# A nanobody interface on a bacterial protein tyrosine phosphatase

The target is a protein tyrosine phosphatase from a Flavobacteriales bacterium: MLVMKKILILCTGNSCRSQMAEGWFNFFEPSYDVYSAGTHPDPLNEKAVFVMNESGVDISKNISNHVNEYIDYKFDYVITVCNNAEEKCPYFTFNAKRLHNSFVDPAKAKGNRTEQLLVYRTVRDEIRQYVKGLIDSL

The starting binder is a nanobody (VHH): EVQLLESGGGEVQPGGSLRLSCAASGFTLGDYNMHWYRQAPGKQREWVSTISYKGRTLYAESVKGRFTISRDNAKNTLYLQMSSLRAEDTAVYYCARLRGGRGPSKVWGQGTLVTVKP

Predicted starting complex, target first:
């Protein structure tokens, strides 16, 4: 009998970092039941979609959701990927094992598109390594 | 086909009340967490309220105490009872069923306009 792990990944906007993390989870371990959400959702970021696609991971149909929409969902793990999300986690997530790893917000990158995409790629790859390492230890 | 159809919007005076409805088809509404969102002119769509499949309710701070989410599983219909309406409640209101980590894309209705006149 296969027991699926249910994972919720939180950031503030659910537009970049948590979406990249959800994408990497689905890529490495498709048997996990992975969700992402935000405490103050923003639309899915096109640069995040673009850089994930460069790595062969399609997140273009992912949705940005408010974390409160997942009340009464049962999660094994709740992973926060920015400090604000860690501070503002809803109480109903406290029954899950809580994990945290903060990443730079690529949406704050300066410069032209090429310069901004370098930041998105760096964060994409940092999140890739974090997710892969986490799956190996779960 | 999974569909959501909102109705019940209109013009209302400050302090007034409206009840919004969202008829669901293609799925059993009571098996899912169901949500209301709204989008005011020039702003991003924002979460308003959720009712879980277990019937637990959550509200955005800006509407708590004034709005009540409910459902009628026999009619497969979601409701938002709005009272003590204010100018800042003017928006297009959408109901939604959201995709989990699996399954189909998020389903939105076409929206219903609520206008609170000064």
């Amino acid at each position: 009998m296969l027991v699926m792990k249910k994972i919720l990944i939180l950031c503030t906007g659910n537009s970049c970092r948590s979406q990249m993390a959800e994408g990497w989870f689905n890529f490495f371990e498709p048997s996990y039941d992975v969700y992402s959400a935000g405490t103050h959702p923003d639309p899915l970021n096109e640069k995040a979609v673009f850089v994930m696609n460069e790595s062969g991971v399609d997140i273009s149909k992912n949705i940005s959701n408010h974390v409160n929409e997942y009340i009464d969902y049962k999660f094994d793990y709740v992973i926060t990927v920015c400090n604000n999300a860690e501070e503002k986690c809803p109480y109903f997530t406290f029954n899950a094992k809580r994990l945290h790893n903060s990443f730079v917000d690529p949406a704050k990158a300066k410069g032209n598109r090429t310069e901004q995409l370098l930041v998105y790629r760096t964060v994409r790859d940092e999140i890739r390594q974090y997710v892969k390492g986490l799956i190996d230890s779960l | 086909e999974v569909q959501l159809l909102e109705s019940g919007g209109g013009e209302v005076q400050p302090g007034g009340s409206l009840r919004l409805s969202c008829a669901a088809s293609g799925f059993t509404l009571g098996d899912y967490n169901m949500h209301w969102y709204r989008q005011a002119p020039g702003k991003q769509r924002e979460w308003v309220s959720t009712i879980s499949y277990k019937g637990r309710t959550l509200y955005a701070e800006s509407v708590k105490g004034r709005f009540t989410i409910s459902r009628d599983n026999a009619k497969n219909t979601l409701y938002l009872q709005m009272s003590s309406l204010r100018a800042e409640d003017t928006a297009v209101y959408y109901c939604a069923r959201l995709r989990g980590g699996r399954g189909p894309s998020k389903v939105w209705g076409q929206g219903t306009l609520v206008t609170v006149k000064p």

Residues are numbered sequentially along each chain, not by an antibody scheme. The site centers on the target's stretch from His66 to Tyr73, where acidic Glu69 and Asp72 lie near hydrophobic Ile71. The binder surrounds Glu69 with Asn33, His35, Tyr37, Trp47 and Leu98, while its CDR2 loop covers Ile71 and Asp72.

Every structure and outcome here reflects a computational prediction of the interface, not an experiment. Each step mutates the current lead, the best design so far, and is compared with it.

## The CDR1 and CDR3 loops

Step 1 is T28I+G100E. Neither Thr28 in the binder's CDR1 nor Gly100 in its CDR3 has a consistent partner on the target. The variant is predicted to bind better and becomes the current lead. Ile28 and Glu100 form no lasting contacts in this model either, and binder Trp47 loses touch with target Glu69, so the contacts do not explain the gain.

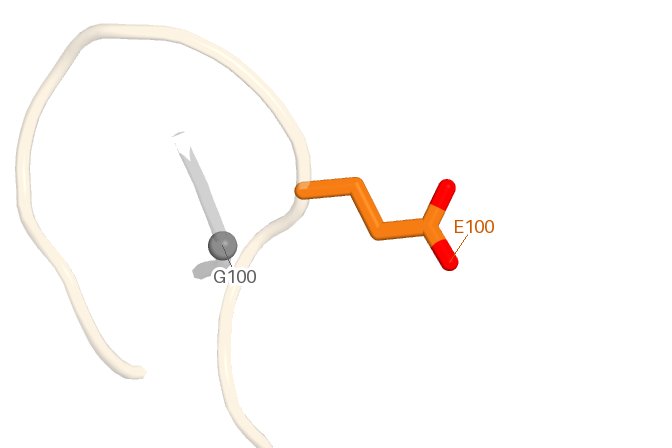
G100E, with the old binder laid onto the new pose: old side chains are gray, new ones orange and target residues blue, though none is near enough to draw here. In every panel, a dashed line is a polar contact in that particular model; the discussion ignores those that don't recur across predictions.

Step 2, P104R, replaces a CDR3 proline that does not reliably reach the target. The modelled interface improves, and the mutation is kept. Arg104 forms a salt bridge with target Asp33, hydrogen-bonds to the backbone of Val34, and lies against Tyr35 and Ile63. Its long, positive side chain probably helps by extending the interface to a strand bearing an acidic residue.

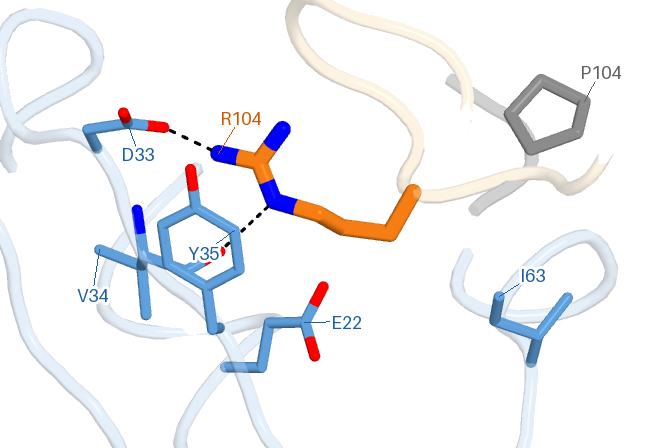
P104R with target Glu22, Asp33, Val34, Tyr35 and Ile63.

## CDR2 and the surface around target Asp72

Step 3 makes S52T in CDR2, where the serine sits against target Asp72 and hydrogen-bonds to it. The predicted effect is strongly negative, and Ser52 stays. The variant cannot be placed on the target with confidence. Threonine keeps the hydroxyl but adds a methyl group, which suggests that the position has little room for branching.

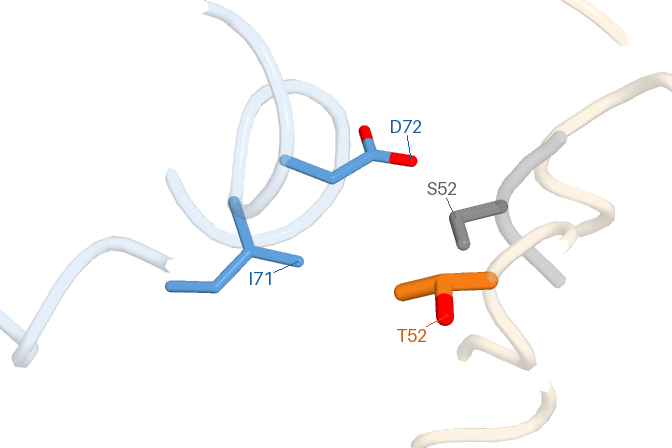
S52T beside target Ile71 and Asp72.

In step 4, K54P+R102K, binder Lys54 starts against target Asp72, and Arg102 in CDR3 hydrogen-bonds to the backbone of target Pro30 and Tyr32. Predicted binding is essentially unchanged, so the current lead stands. Pro54 and Lys102 preserve those contacts, and Lys102 adds a hydrogen bond to target Asn26. Elsewhere, binder Arg104 gains a backbone hydrogen bond with target Asn65, while binder Tyr53 loses its bond to the Asp72 backbone. The gains and losses may cancel.

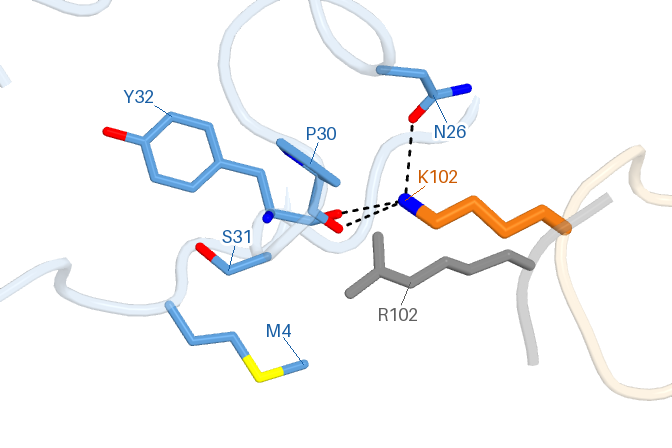
R102K with target Asn26, Pro30, Ser31 and Tyr32.

Step 5 is N33S+L58A. The binder's Asn33, in CDR1, hydrogen-bonds to the backbone of target Glu69 and Ile71; Leu58, in CDR2, rests on target Asn68, Ile71 and Phe92. The pair is computed to be highly unfavorable and is dropped. Ser33 only grazes the target, and Ala58 reaches Asn68 alone. New contacts from binder Thr50 to Glu69 and from binder Arg56 to target Tyr91 do not compensate. Lost hydrogen bonds, lost hydrophobic packing or both could be responsible.

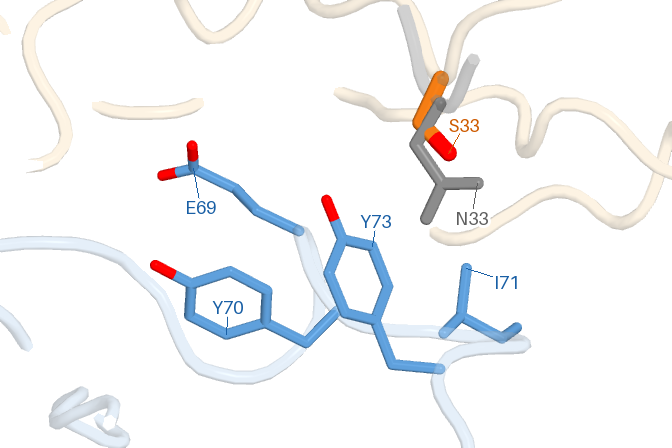
N33S with target Glu69, Tyr70, Ile71 and Tyr73.

Step 6, R56H+L58I, changes the same leucine along with CDR2's Arg56, which leans on target Ile71 and forms a salt bridge with Asp72. This combination is predicted to be advantageous and joins the current lead. His56 touches Asp72 and hydrogen-bonds to it, while Ile58 keeps Asn68 and Ile71 but not Phe92. Binder Leu98 and Arg104 also lose contact with target Tyr73 and Ile63, respectively. The new pair may fit the surface more comfortably, but neither mutation can be credited alone.

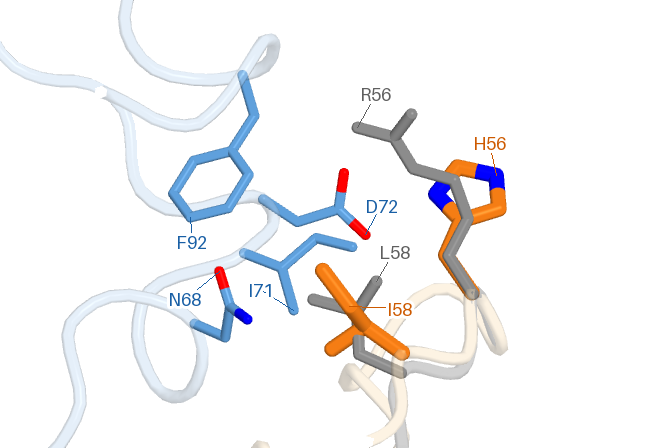
R56H+L58I with target Asn68, Ile71, Asp72 and Phe92.

## Across the CDR loops

Step 7, H56R+L98P, replaces the histidine bonded to target Asp72 and the CDR3 leucine now resting on target Tyr70. The predicted effect is neutral, and neither mutation is kept. Arg56 regains its salt bridge and its contact with Ile71, whereas Pro98 merely brushes the surface. Among other shifts, binder Arg99 pairs with target Asp33 and takes over the Val34 backbone bond from Arg104. Rearrangement of CDR3 may offset the lost leucine contact.

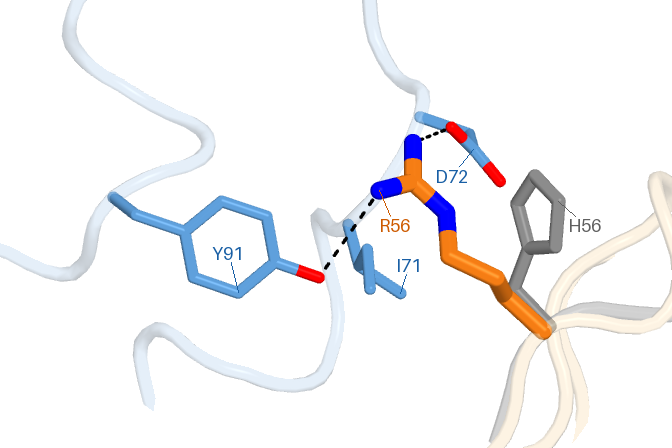
H56R with target Ile71, Asp72 and Tyr91.

Step 8, S52K+R104M, alters both the serine bonded to target Asp72 and the arginine that engages target Asp33, Val34 and Tyr35. The modelled interface deteriorates sharply, and the variant is set aside. No reliable binding geometry emerges. Lysine may be too large for position 52 despite its complementary charge, and methionine cannot form a salt bridge, but their effects cannot be separated.

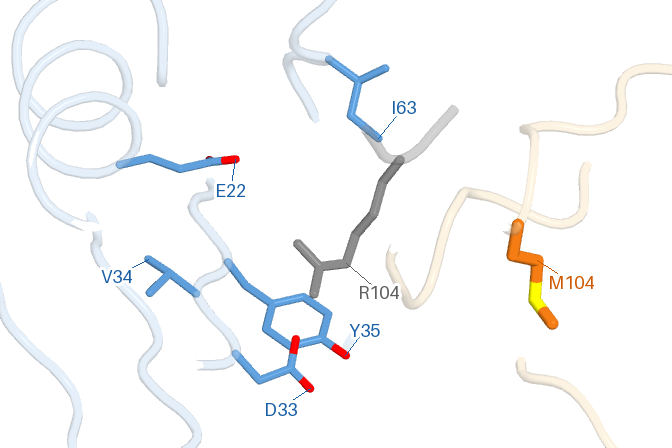
R104M, laid onto the earlier design's pose, with target Glu22, Asp33, Val34, Tyr35 and Ile63.

Step 9 makes Y53F+I58L in CDR2. Tyr53 lies against target Asp72 and hydrogen-bonds to its backbone, and Ile58 covers target Asn68 and Ile71. The pair is predicted to be tolerated, with no gain to displace the current lead. Phe53 keeps the packing without the hydrogen bond, and Leu58 reaches Phe92 again. The tyrosine's bond seems dispensable, unless the added packing masks its loss.

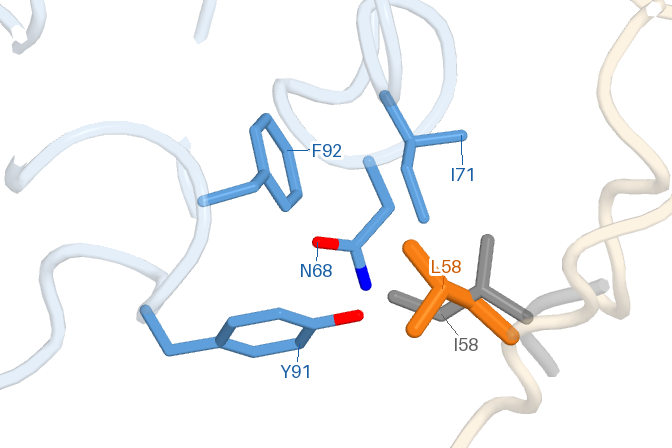
I58L with target Asn68, Ile71, Tyr91 and Phe92.

Step 10 is N33G+K106L. Binder Asn33 touches target Tyr73 in addition to making its backbone bonds, and Lys106 in CDR3 forms a salt bridge with target Glu69. The variant is predicted to bind far worse and is discarded. Its placement is too uncertain to assign contacts. Both mutations remove polar partners of Glu69, so either could contribute.

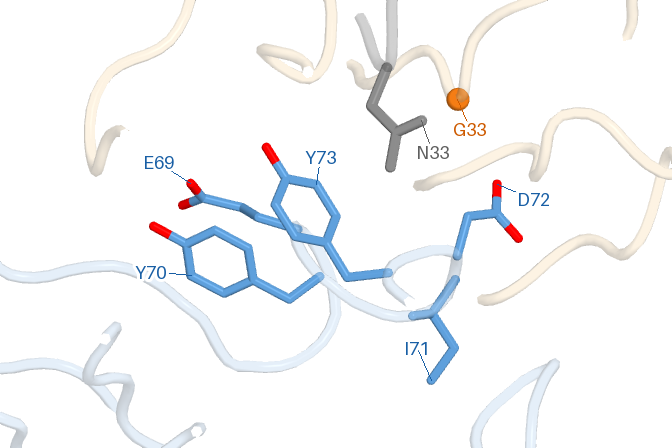
N33G with the target stretch from Glu69 to Tyr73.

## The charged side chains of CDR3

In step 11, R102M+R104K, binder Arg102 starts bonded to the backbone of target Pro30, and Arg104 to the strand carrying Asp33. The modelled interface is about as good as before, and the current lead is retained. Met102 has no consistent contact, while Lys104 reproduces the arginine's salt bridge, backbone bond and packing. Binder Glu100 meets target Tyr73 as Leu98 leaves Tyr70. Position 102 appears peripheral, and either long cation seems to serve at 104.

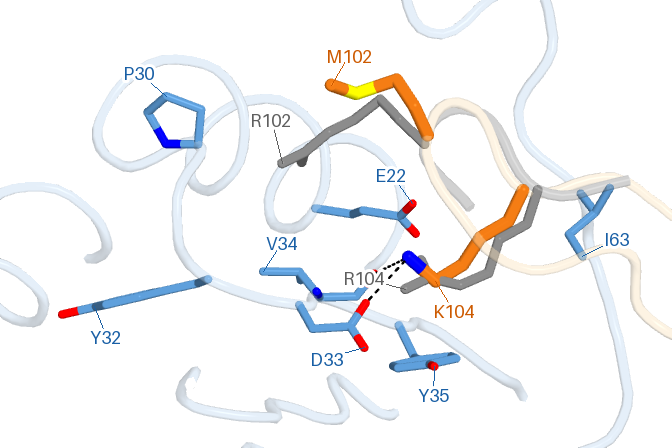
R102M+R104K with target Pro30, Tyr32, Asp33, Val34 and Tyr35.

Step 12, R104T, changes only the arginine facing target Asp33, Val34 and Tyr35. The mutation is computed to be unfavorable and is not adopted. Thr104 has no stable hold on the strand, although binder Arg99 picks up a salt bridge with Asp33. Like proline, threonine probably lacks the reach and charge that arginine and lysine share.

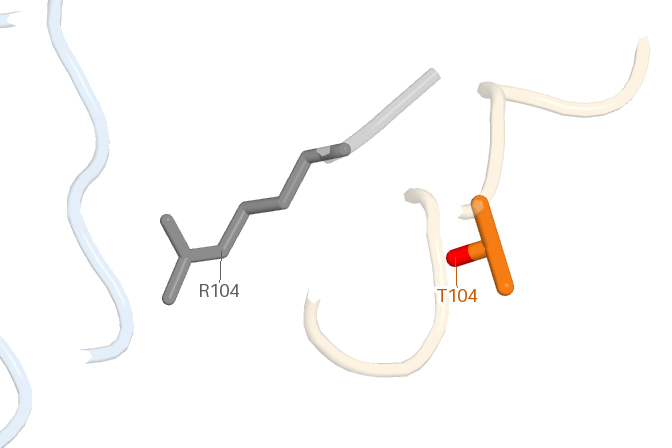
R104T, with the old binder laid onto the new pose and no target residue near enough to draw.

Step 13, K106S, replaces the lysine paired with target Glu69. The predicted effect is negative, so Lys106 remains. Ser106 finds no regular partner, and binder Arg99 again engages target Asp33 and takes the Val34 bond from Arg104. A similar shift carries no net penalty in step 7, which points to the missing Glu69 salt bridge as the likelier cause.

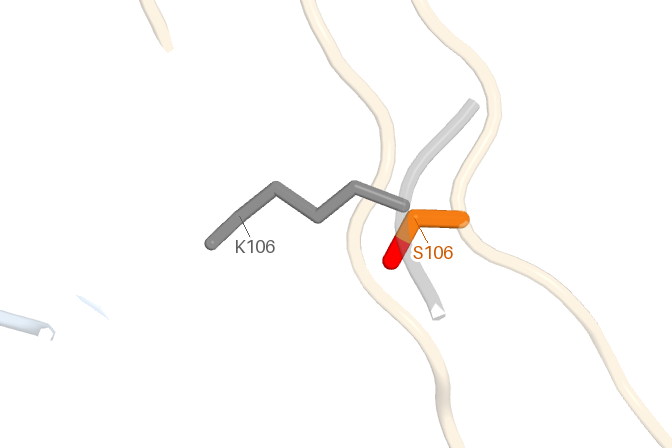
K106S, with the old binder laid onto the new pose and no target residue within drawing range.

## CDR1 and the target backbone

Step 14, N33S+S52N, exchanges the binder's asparagine, bonded to the backbone of target Glu69 and Ile71, with its serine, bonded to Asp72. The swap is predicted to be severely damaging and is rejected. The model settles on no dependable arrangement of the complex. Both positions remain polar, so side-chain length and shape probably matter at one or both.

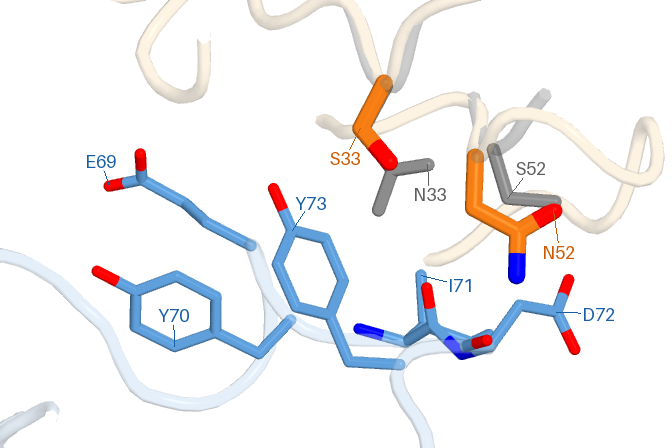
N33S+S52N, laid onto the earlier design's pose, with target Glu69 through Tyr73.

Step 15, N33D, changes that asparagine alone, where it meets target Glu69, Ile71 and Tyr73. The variant is predicted to bind much worse, and Asn33 is retained. Again there is no trustworthy pose to inspect. Aspartate has nearly the same shape, but it cannot donate hydrogen bonds to backbone carbonyls and brings negative charge to an acidic patch. Together with the serine and glycine variants, this suggests a need for both the reach and the chemistry of the amide.

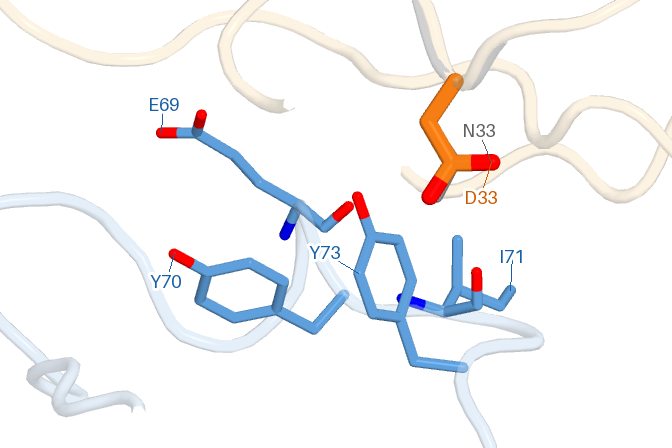
N33D, laid onto the earlier design's pose, with target Glu69, Tyr70, Ile71 and Tyr73.

## The whole interface

The best design is the variant from step 6, which carries T28I+R56H+L58I+G100E+P104R: EVQLLESGGGEVQPGGSLRLSCAASGFILGDYNMHWYRQAPGKQREWVSTISYKGHTIYAESVKGRFTISRDNAKNTLYLQMSSLRAEDTAVYYCARLREGRGRSKVWGQGTLVTVKP

It is predicted to bind far better than the starting design, and its interface is modelled with confidence. In this model, binder Glu100 also hydrogen-bonds to target Tyr35 and Tyr73.

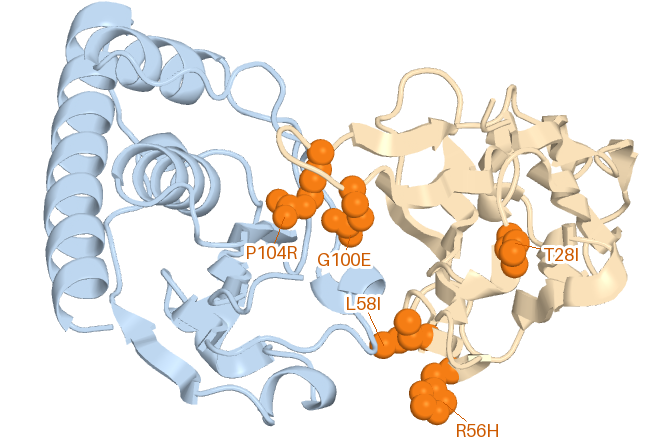
The final complex, with the target pale blue, the binder pale orange and side chains that differ from the start as orange spheres.

The predictions favor a binder with compact, closely fitted polar residues at the center: Asn33 for the backbone of target Glu69 and Ile71, and Ser52 for Asp72. Around these they favor long positive side chains, with arginine or lysine at binder position 104 for target Asp33 and lysine at 106 for Glu69. His56 with Ile58 suits the surface around Ile71 and Asp72, although leucine also appears acceptable at 58. The binder's framework contacts, including Tyr37 and Trp47, are untested.

Binder positions 53, 54, 98 and 102 look more permissive, on the evidence of paired mutations. The predictions disfavor extra bulk at 52, an acidic or smaller residue at 33, short uncharged side chains at 104 and 106, and possibly a truncated side chain at 58.